# Redesigning a minibinder against AP-4-A phosphorylase

The target is a bacterial AP-4-A phosphorylase. Its binding site consists mostly of loops, including a stretch near the N-terminus, with a few helical residues alongside. The binder is an 89-residue miniprotein.

Target sequence: MGAPNRFDPDPAEGHCPLCARIARGDAVAASPDGLAVAIRDAYPVAEGHTLVIPRRHEPDLLGLSAAETASLWALVHEVARGVLAETGADGFNVGVNAGVAAGQTVMHVHVHVIPRRLGDVPDPRGGVRWVLHERAPYWEDE

Starting binder: MTREEAKERDRLAKKLIKEFLREKGVEFQDKLILVNGWEEGANVILNAELVEDYADELYERYGADITPVPRGYAQVFISYENIKKKYLN

The predicted pose of the binder on its target:
């Protein structure tokens, strides 16, 4: 009897929303070697918010091969240029939630590219520092 | 599905796992249990030690699939279909 392995679904098998999106053709860009793809974030925080992800299901940023790493980050650069051109944004943030402690909840590596405009928040200083909000405002005396 | 239905799916998936852990007398902190859902179901992310001994029972009770993820965590998947069954009765 071939019951599902209750502790061993293959991590590549598809309890992964990003694998599902790749499979149904949601990618808007791909690296030339096919190792990385870009998809729009399903819950964008800004116009053009895009995820750059490896095609292979890999939960750990540090588990990517050298080739996958090179392709991933090169595609991040290309996506950022394209999104700035398409949206006219004034800048962008790039970030990755690597590990549960950093807030990773989709166990497939994904790098956020988030376009920014002056005025989209009251004070943009700190940027990615705000992941630790009590310590982010280094410009305050307190 | 509506945004409200998605929020309820995620809340219930996390609730089902927390109720299971309480039943087993397993201590946990709510803030250390994460959830991510989409149309097919929800992944509940928690320390693998909390659930590794209960994989068969979680499958029998919720149809849950448990996958190890990096640094000592586990991903527990419950399909939306199974979440709805437990939500209704």
């Amino acid at each position: 009897m071939g019951a599902p392995n209750r502790f061993d679904p293959d991590p590549a098998e598809g309890h992964c929303p990003l694998c599902a999106r790749i499979a149904r053709g949601d990618a808007v860009a791909a690296s030339p070697d096919g190792l990385a793809v870009a998809i729009r974030d399903a819950y964008p925080v800004a116009e053009g918010h895009t995820l750059v992800i490896p095609r292979r299901h890999e939960p750990d940023l540090l588990g990517l091969s050298a080739a996958e790493t090179a392709s991933l980050w090169a595609l991040v650069h290309e996506v950022a240029r394209g999104v700035l051109a398409e949206t006219g944004a004034d800048g962008f943030n790039v970030g990755v939630n690597a590990g549960v402690a950093a807030g990773q909840t989709v166990m497939h590596v994904h790098v956020h590219v988030i376009p920014r405009r002056l005025g989209d928040v009251p004070d943009p200083r700190g940027g990615v520092r705000w992941v630790l909000h009590e310590r982010a405002p280094y410009w305050e005396d307190e | 599905m509506t945004r409200e239905e998605a929020k309820e799916r995620d809340r219930l998936a996390k609730k089902l796992i927390k109720e299971f852990l309480r039943e087993k007398g397993v201590e946990f902190q709510d803030k250390l249990i994460l959830v991510n859902g989409w149309e097919e179901g929800a992944n509940v992310i928690l320390n693998a030690e909390l659930v590794e001994d209960y994989a068969d029972e979680l499958y029998e009770r919720y149809g849950a699939d448990i996958t190890p993820v990096p640094r000592g965590y586990a991903q527990v998947f419950i399909s939306y279909e199974n979440i709805k069954k437990k939500y209704l009765n």

All structures and outcomes here come from computation, not from experiment. Each step changes the binder and compares it with the baseline, the best design up to that point.

## Step 1: E39→Q and P70→D

With E39→Q and P70→D, the design ranks lower than the start. Neutral Q39 loses the salt bridge to target R24. On the binder's third strand, P70 rests against target P59 and D60, whereas aspartate puts a negative charge beside D60. Lost attraction and added repulsion may both contribute.

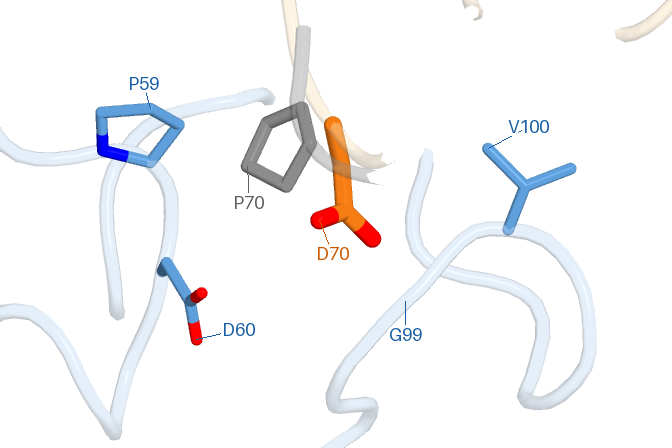
P70→D near target P59 and D60, with the old side chain gray, the new one orange and target residues blue. The close-ups each come from a single predicted structure, whose polar contacts are dashed; the discussion ignores those that don't recur across predictions.

## Step 2: Y73→N and N82→A

Y73→N and N82→A come out ahead in the prediction. On the fourth strand, the smaller N73 still packs against target V100, so that contact needs no aromatic ring. Helical position 82 has no steady target contact before or after, and binder Q75 loses a hydrogen bond to the target H15 backbone. The contacts do not explain the gain. Both changes enter the baseline.

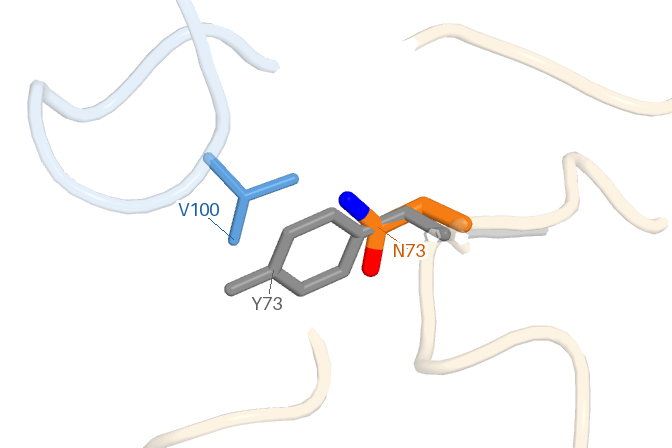
Y73→N beside target V100.

## Step 3: N43→Q and R71→M

The design carrying N43→Q and R71→M ranks far lower. In the baseline, second-strand N43 hydrogen-bonds to the target H15 backbone, and loop residue R71 forms a salt bridge with target D60. Glutamine may be too long for the first role, and methionine lacks the charge for the second. No reliable binding arrangement emerges, so these explanations remain tentative.

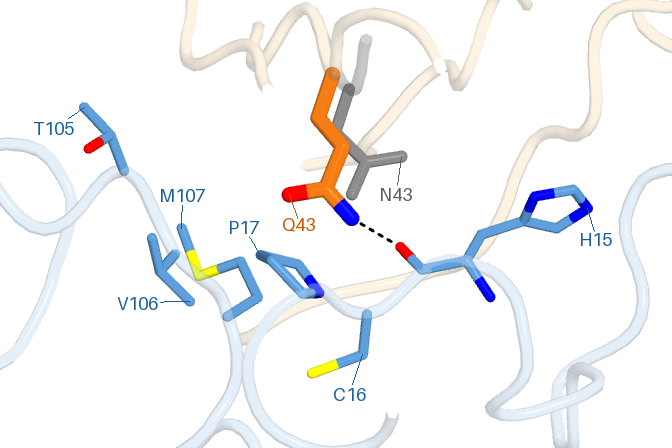
N43→Q near target H15, P17 and T105.

## Step 4: L34→F and I45→P

L34→F with I45→P falls far behind in the prediction. First-strand L34 packs against target V100 and T105, but phenylalanine only grazes T105. P45 keeps isoleucine's contact with target M107 and adds T105, while contacts elsewhere are both gained and lost. Proline has no backbone NH, so it may disturb the second strand even while touching more of the target.

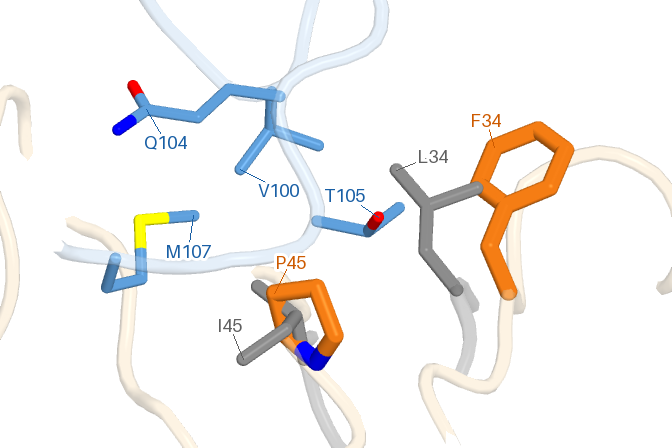
I45→P and L34→F near target V100, T105 and M107.

## Step 5: D65→E and I66→R

D65→E and I66→R, neighbors on the third strand, rank lower. E65 preserves the hydrogen bond and packing with target H15. R66 trades packing on target F7 for a salt bridge to target D8. Binder Q75 regains its hydrogen bond, but binder A55 and D56 lose contact with target R6, and binder P68 with F7. The new polar contacts apparently fail to offset these losses.

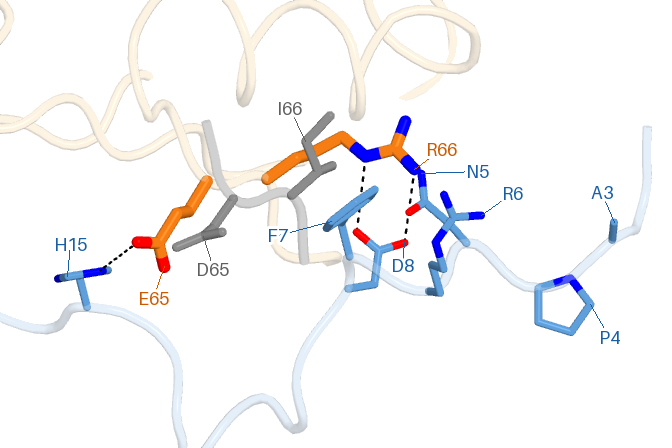
D65→E and I66→R near target F7, D8 and H15.

## Step 6: N36→T, D56→L and D65→Q

Together, N36→T, D56→L and D65→Q rank lower. First-strand T36 still packs against target T105 and V106, and Q65 keeps both interactions with target H15. The clearest loss is on the second helix, where D56 hydrogen-bonds to the target R6 backbone. Leucine's side chain cannot do this and merely brushes target A3. Binder P68 also loses target P9.

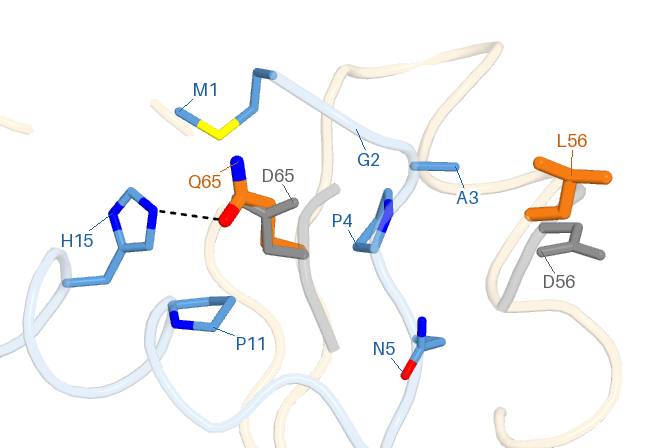
D65→Q and D56→L near target A3 and H15.

## Step 7: V35→W, P70→L and N73→M

The combination V35→W, P70→L and N73→M ranks far lower. In the baseline, first-strand V35 scarcely reaches target T105, P70 lies against target P59 and D60, and N73 meets target V100. All three replacements are larger and might crowd the fold or the interface. The model cannot place this binder with confidence, leaving the cause unresolved.

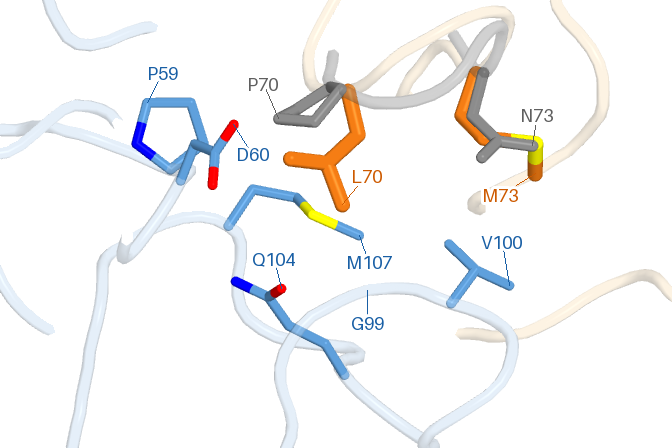
P70→L and N73→M near target P59, D60 and V100.

## Step 8: N36→E, E39→K and D65→Y

N36→E, E39→K and D65→Y come out far behind in the prediction. E36 adds a hydrogen bond to target T105, but K39 replaces the salt bridge to target R24 with a like charge. Y65 packs against target D8 and H15 without aspartate's hydrogen bond, and contacts with target R6, F7 and P9 are lost elsewhere. Charge reversal is a plausible contributor, though it is not tested alone.

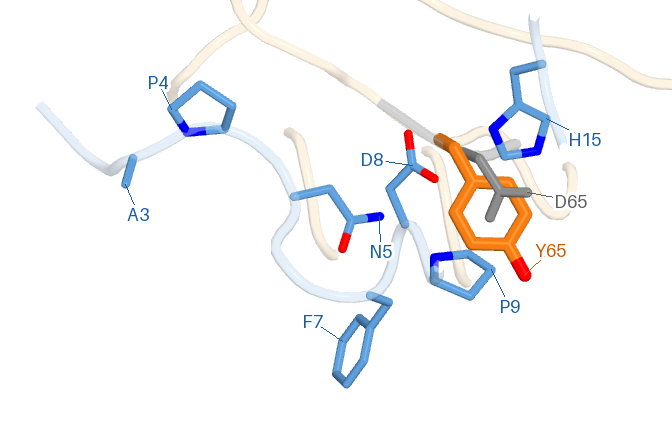
D65→Y near target D8 and H15.

## Step 9: R3→M, W38→V and F77→N

With R3→M, W38→V and F77→N, the binder ranks lower. M3, on the first helix, gains a contact with target Y43. Loop residue W38 spans target H15 and P17, whereas valine reaches only P17. Fourth-strand N77 still touches H15 but offers less surface than phenylalanine. Removing two rings around this histidine probably costs useful packing.

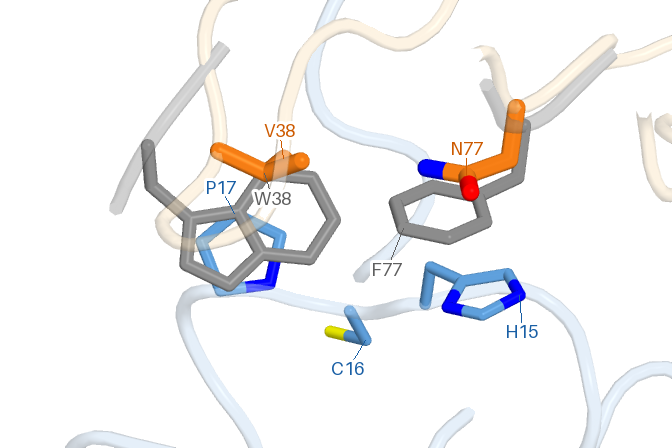
W38→V and F77→N near target H15 and P17.

## Step 10: A55→W, D56→N and N73→K

A55→W, D56→N and N73→K leave the design behind in the prediction. On the second helix, tryptophan extends alanine's contact with target R6 across target A3, P4 and N5. N56 loses the hydrogen bond to the R6 backbone, while K73 still meets target V100. Binder Q75 regains its hydrogen bond and binder P68 loses target P9. Wider coverage of the target's N-terminus does not ensure a gain.

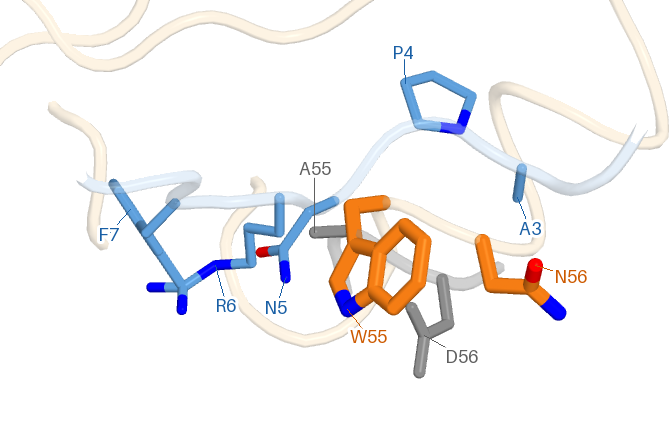
A55→W and D56→N along target A3 to F7.

## Step 11: N36→L and I66→Y

The pair N36→L and I66→Y ranks lower. Leucine preserves packing against target T105 and V106. Tyrosine, however, gives up isoleucine's contact with target F7 and only skims target R6, while other contacts with R6 and target P9 disappear. As with arginine in step 5, a larger residue at 66 may fit poorly against this loop.

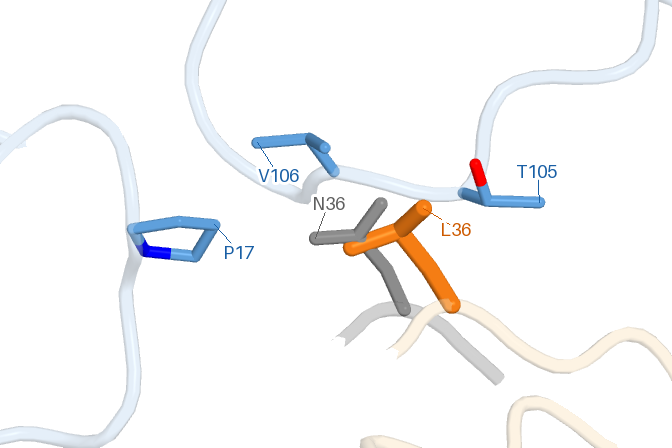
N36→L beside target P17, T105 and V106.

## Step 12: W38→Y, A55→N and P68→W

The prediction puts W38→Y, A55→N and P68→W behind the baseline. Y38 keeps target H15 and P17 and adds target C16. N55 shifts from target R6 to target N5. Third-strand P68 lies against target F7, D8 and P9, but tryptophan makes no lasting contact, perhaps because it is too bulky. Binder D56 and A74 also lose their contacts with R6 and F7, respectively.

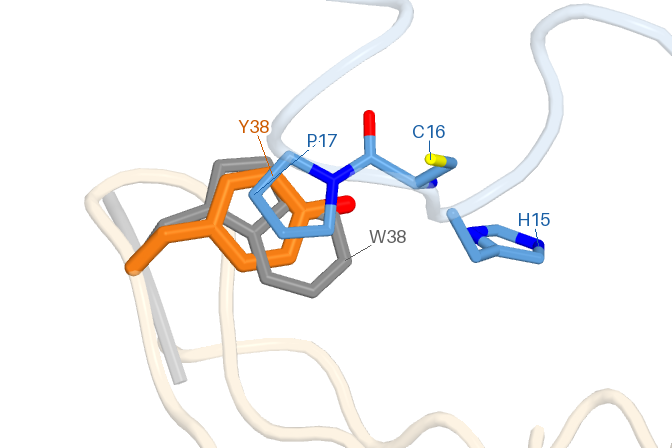
W38→Y beside target H15, C16 and P17.

## Step 13: E39→R and N43→T

E39→R with N43→T ranks far lower. Arginine sets a positive charge near target R24, replacing the salt bridge. The shorter, branched T43 loses the hydrogen bond to the target H15 backbone and makes only glancing contact with H15 and target T105. Two polar anchors go at once, and either could account for much of the drop.

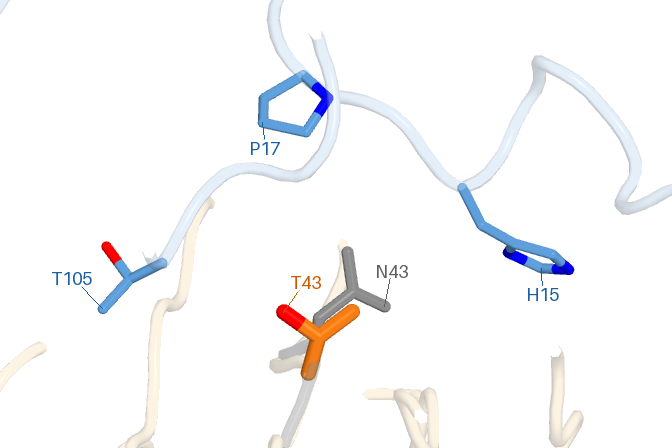
N43→T near target H15, P17 and T105.

## Step 14: V35→F and E40→R

V35→F and E40→R come out behind in the prediction. Like valine, F35 hardly touches target T105. Loop residue R40 turns a marginal contact with target G14 into a hydrogen bond to its backbone, and binder W38 gains target C16. These contacts do not explain the decline.

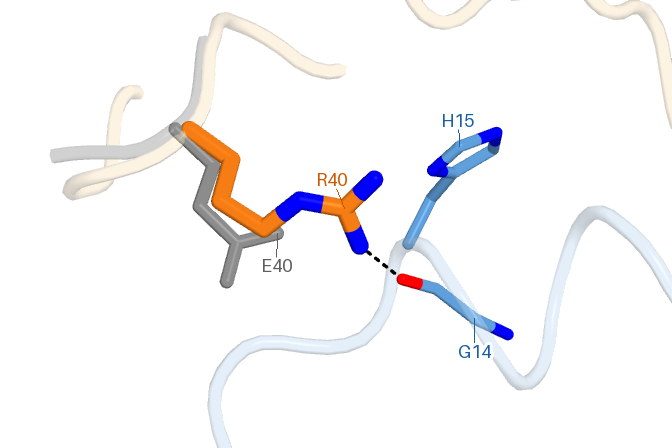
E40→R beside target G14 and H15.

## Step 15: N36→D and D65→N

Swapping amide and acid through N36→D and D65→N ranks lower. D36 keeps target T105 but loses target V106, where a charge may be unwelcome beside a nonpolar side chain. N65 retains the hydrogen bond and packing with target H15. Elsewhere, binder D56 loses its bond to target R6, and binder A74 its contact with target F7.

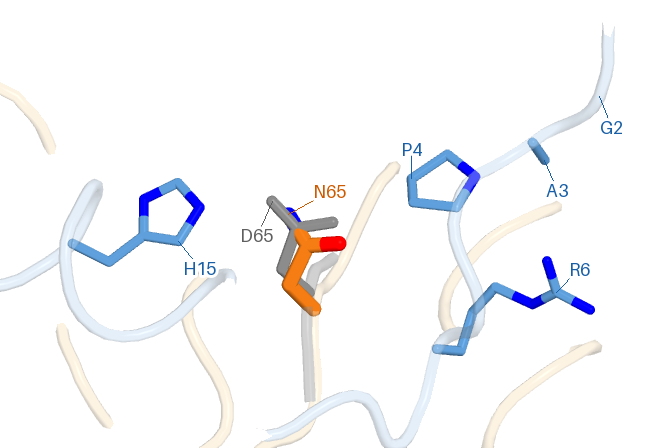
D65→N near target R6 and H15.

## Step 16: D10→E, P68→L and F77→Y

With D10→E, P68→L and F77→Y, the design ranks far higher. Position 10, on the first helix, makes no steady target contact in either form. L68 keeps target F7 while giving up target D8 and P9. Y77 preserves a ring against target H15, and binder W38 gains target C16. Leucine may fit F7 better than proline or tryptophan does, but no change is isolated and the contacts hardly explain so large a gain. All three enter the baseline.

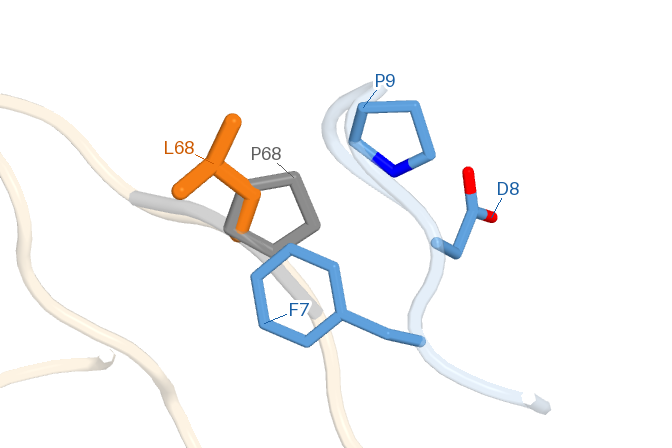
P68→L beside target F7, D8 and P9.

## Step 17: W38→D and E39→D

W38→D and E39→D rank far lower than the new baseline. Tryptophan covers target H15, C16 and P17, whereas aspartate just brushes H15 and P17. D39 keeps the negative charge but loses the salt bridge to target R24, probably because it is one carbon shorter. Nearby contacts rearrange, and binder D65 stops packing against H15.

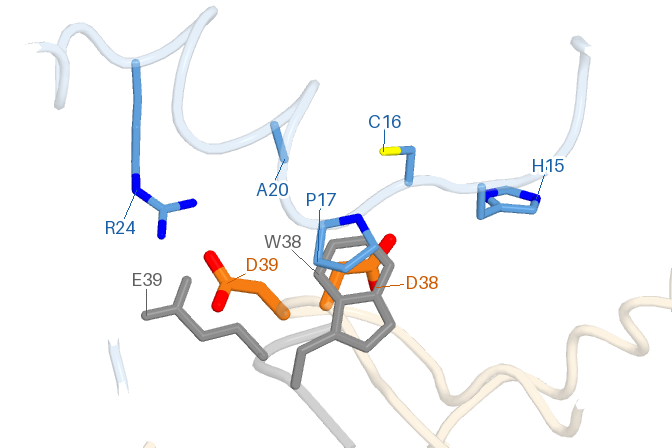
W38→D and E39→D near target H15, P17 and R24.

## The resulting design

The best design comes from step 16 and carries D10→E, P68→L, Y73→N, F77→Y and N82→A. It ranks far higher than the start, and its interface is predicted with confidence.

Final binder: MTREEAKERERLAKKLIKEFLREKGVEFQDKLILVNGWEEGANVILNAELVEDYADELYERYGADITLVPRGNAQVYISYEAIKKKYLN

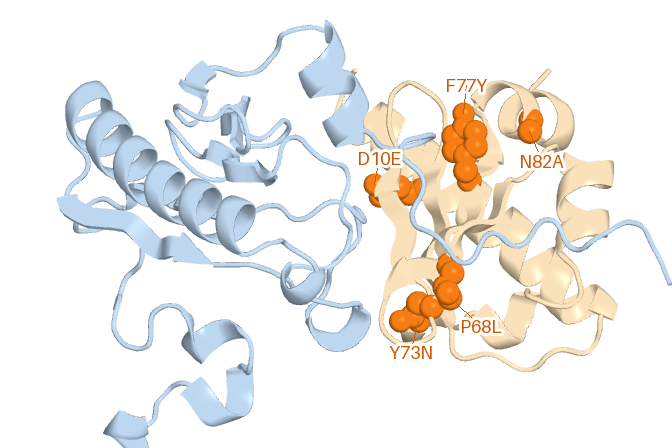
The final complex, with the target pale blue, the binder pale orange and side chains that differ from the start as orange spheres.

## What this target wants from a binder

Because every step combines changes, preferences at single positions are inferences. The predictions favor surrounding target H15 with aromatic rings from binder W38 and Y77, a hydrogen bond from binder D65, and a bond to its backbone from binder N43. They also favor two salt bridges, from binder E39 to target R24 and from binder R71 to target D60. At 39, both negative charge and reach appear to matter.

Moderately sized nonpolar side chains supply much of the remaining interface. Binder I66 and L68 meet target F7, binder I45 and V69 meet target M107, and binder L34 meets target V100, G103 and T105. Binder A55 and Y59 lie against target R6, and binder P70 against target P59 and D60. Small neutral amides suit binder position 36, against target T105 and V106, and position 73, against V100.

The predictions disfavor like charges beside target R24 or D60, small replacements for binder W38, proline at binder position 45, and bulky residues at binder positions 35, 55 and 66 or tryptophan at 68. They favor preserving the existing fit around target F7 and H15 over simply adding contacts.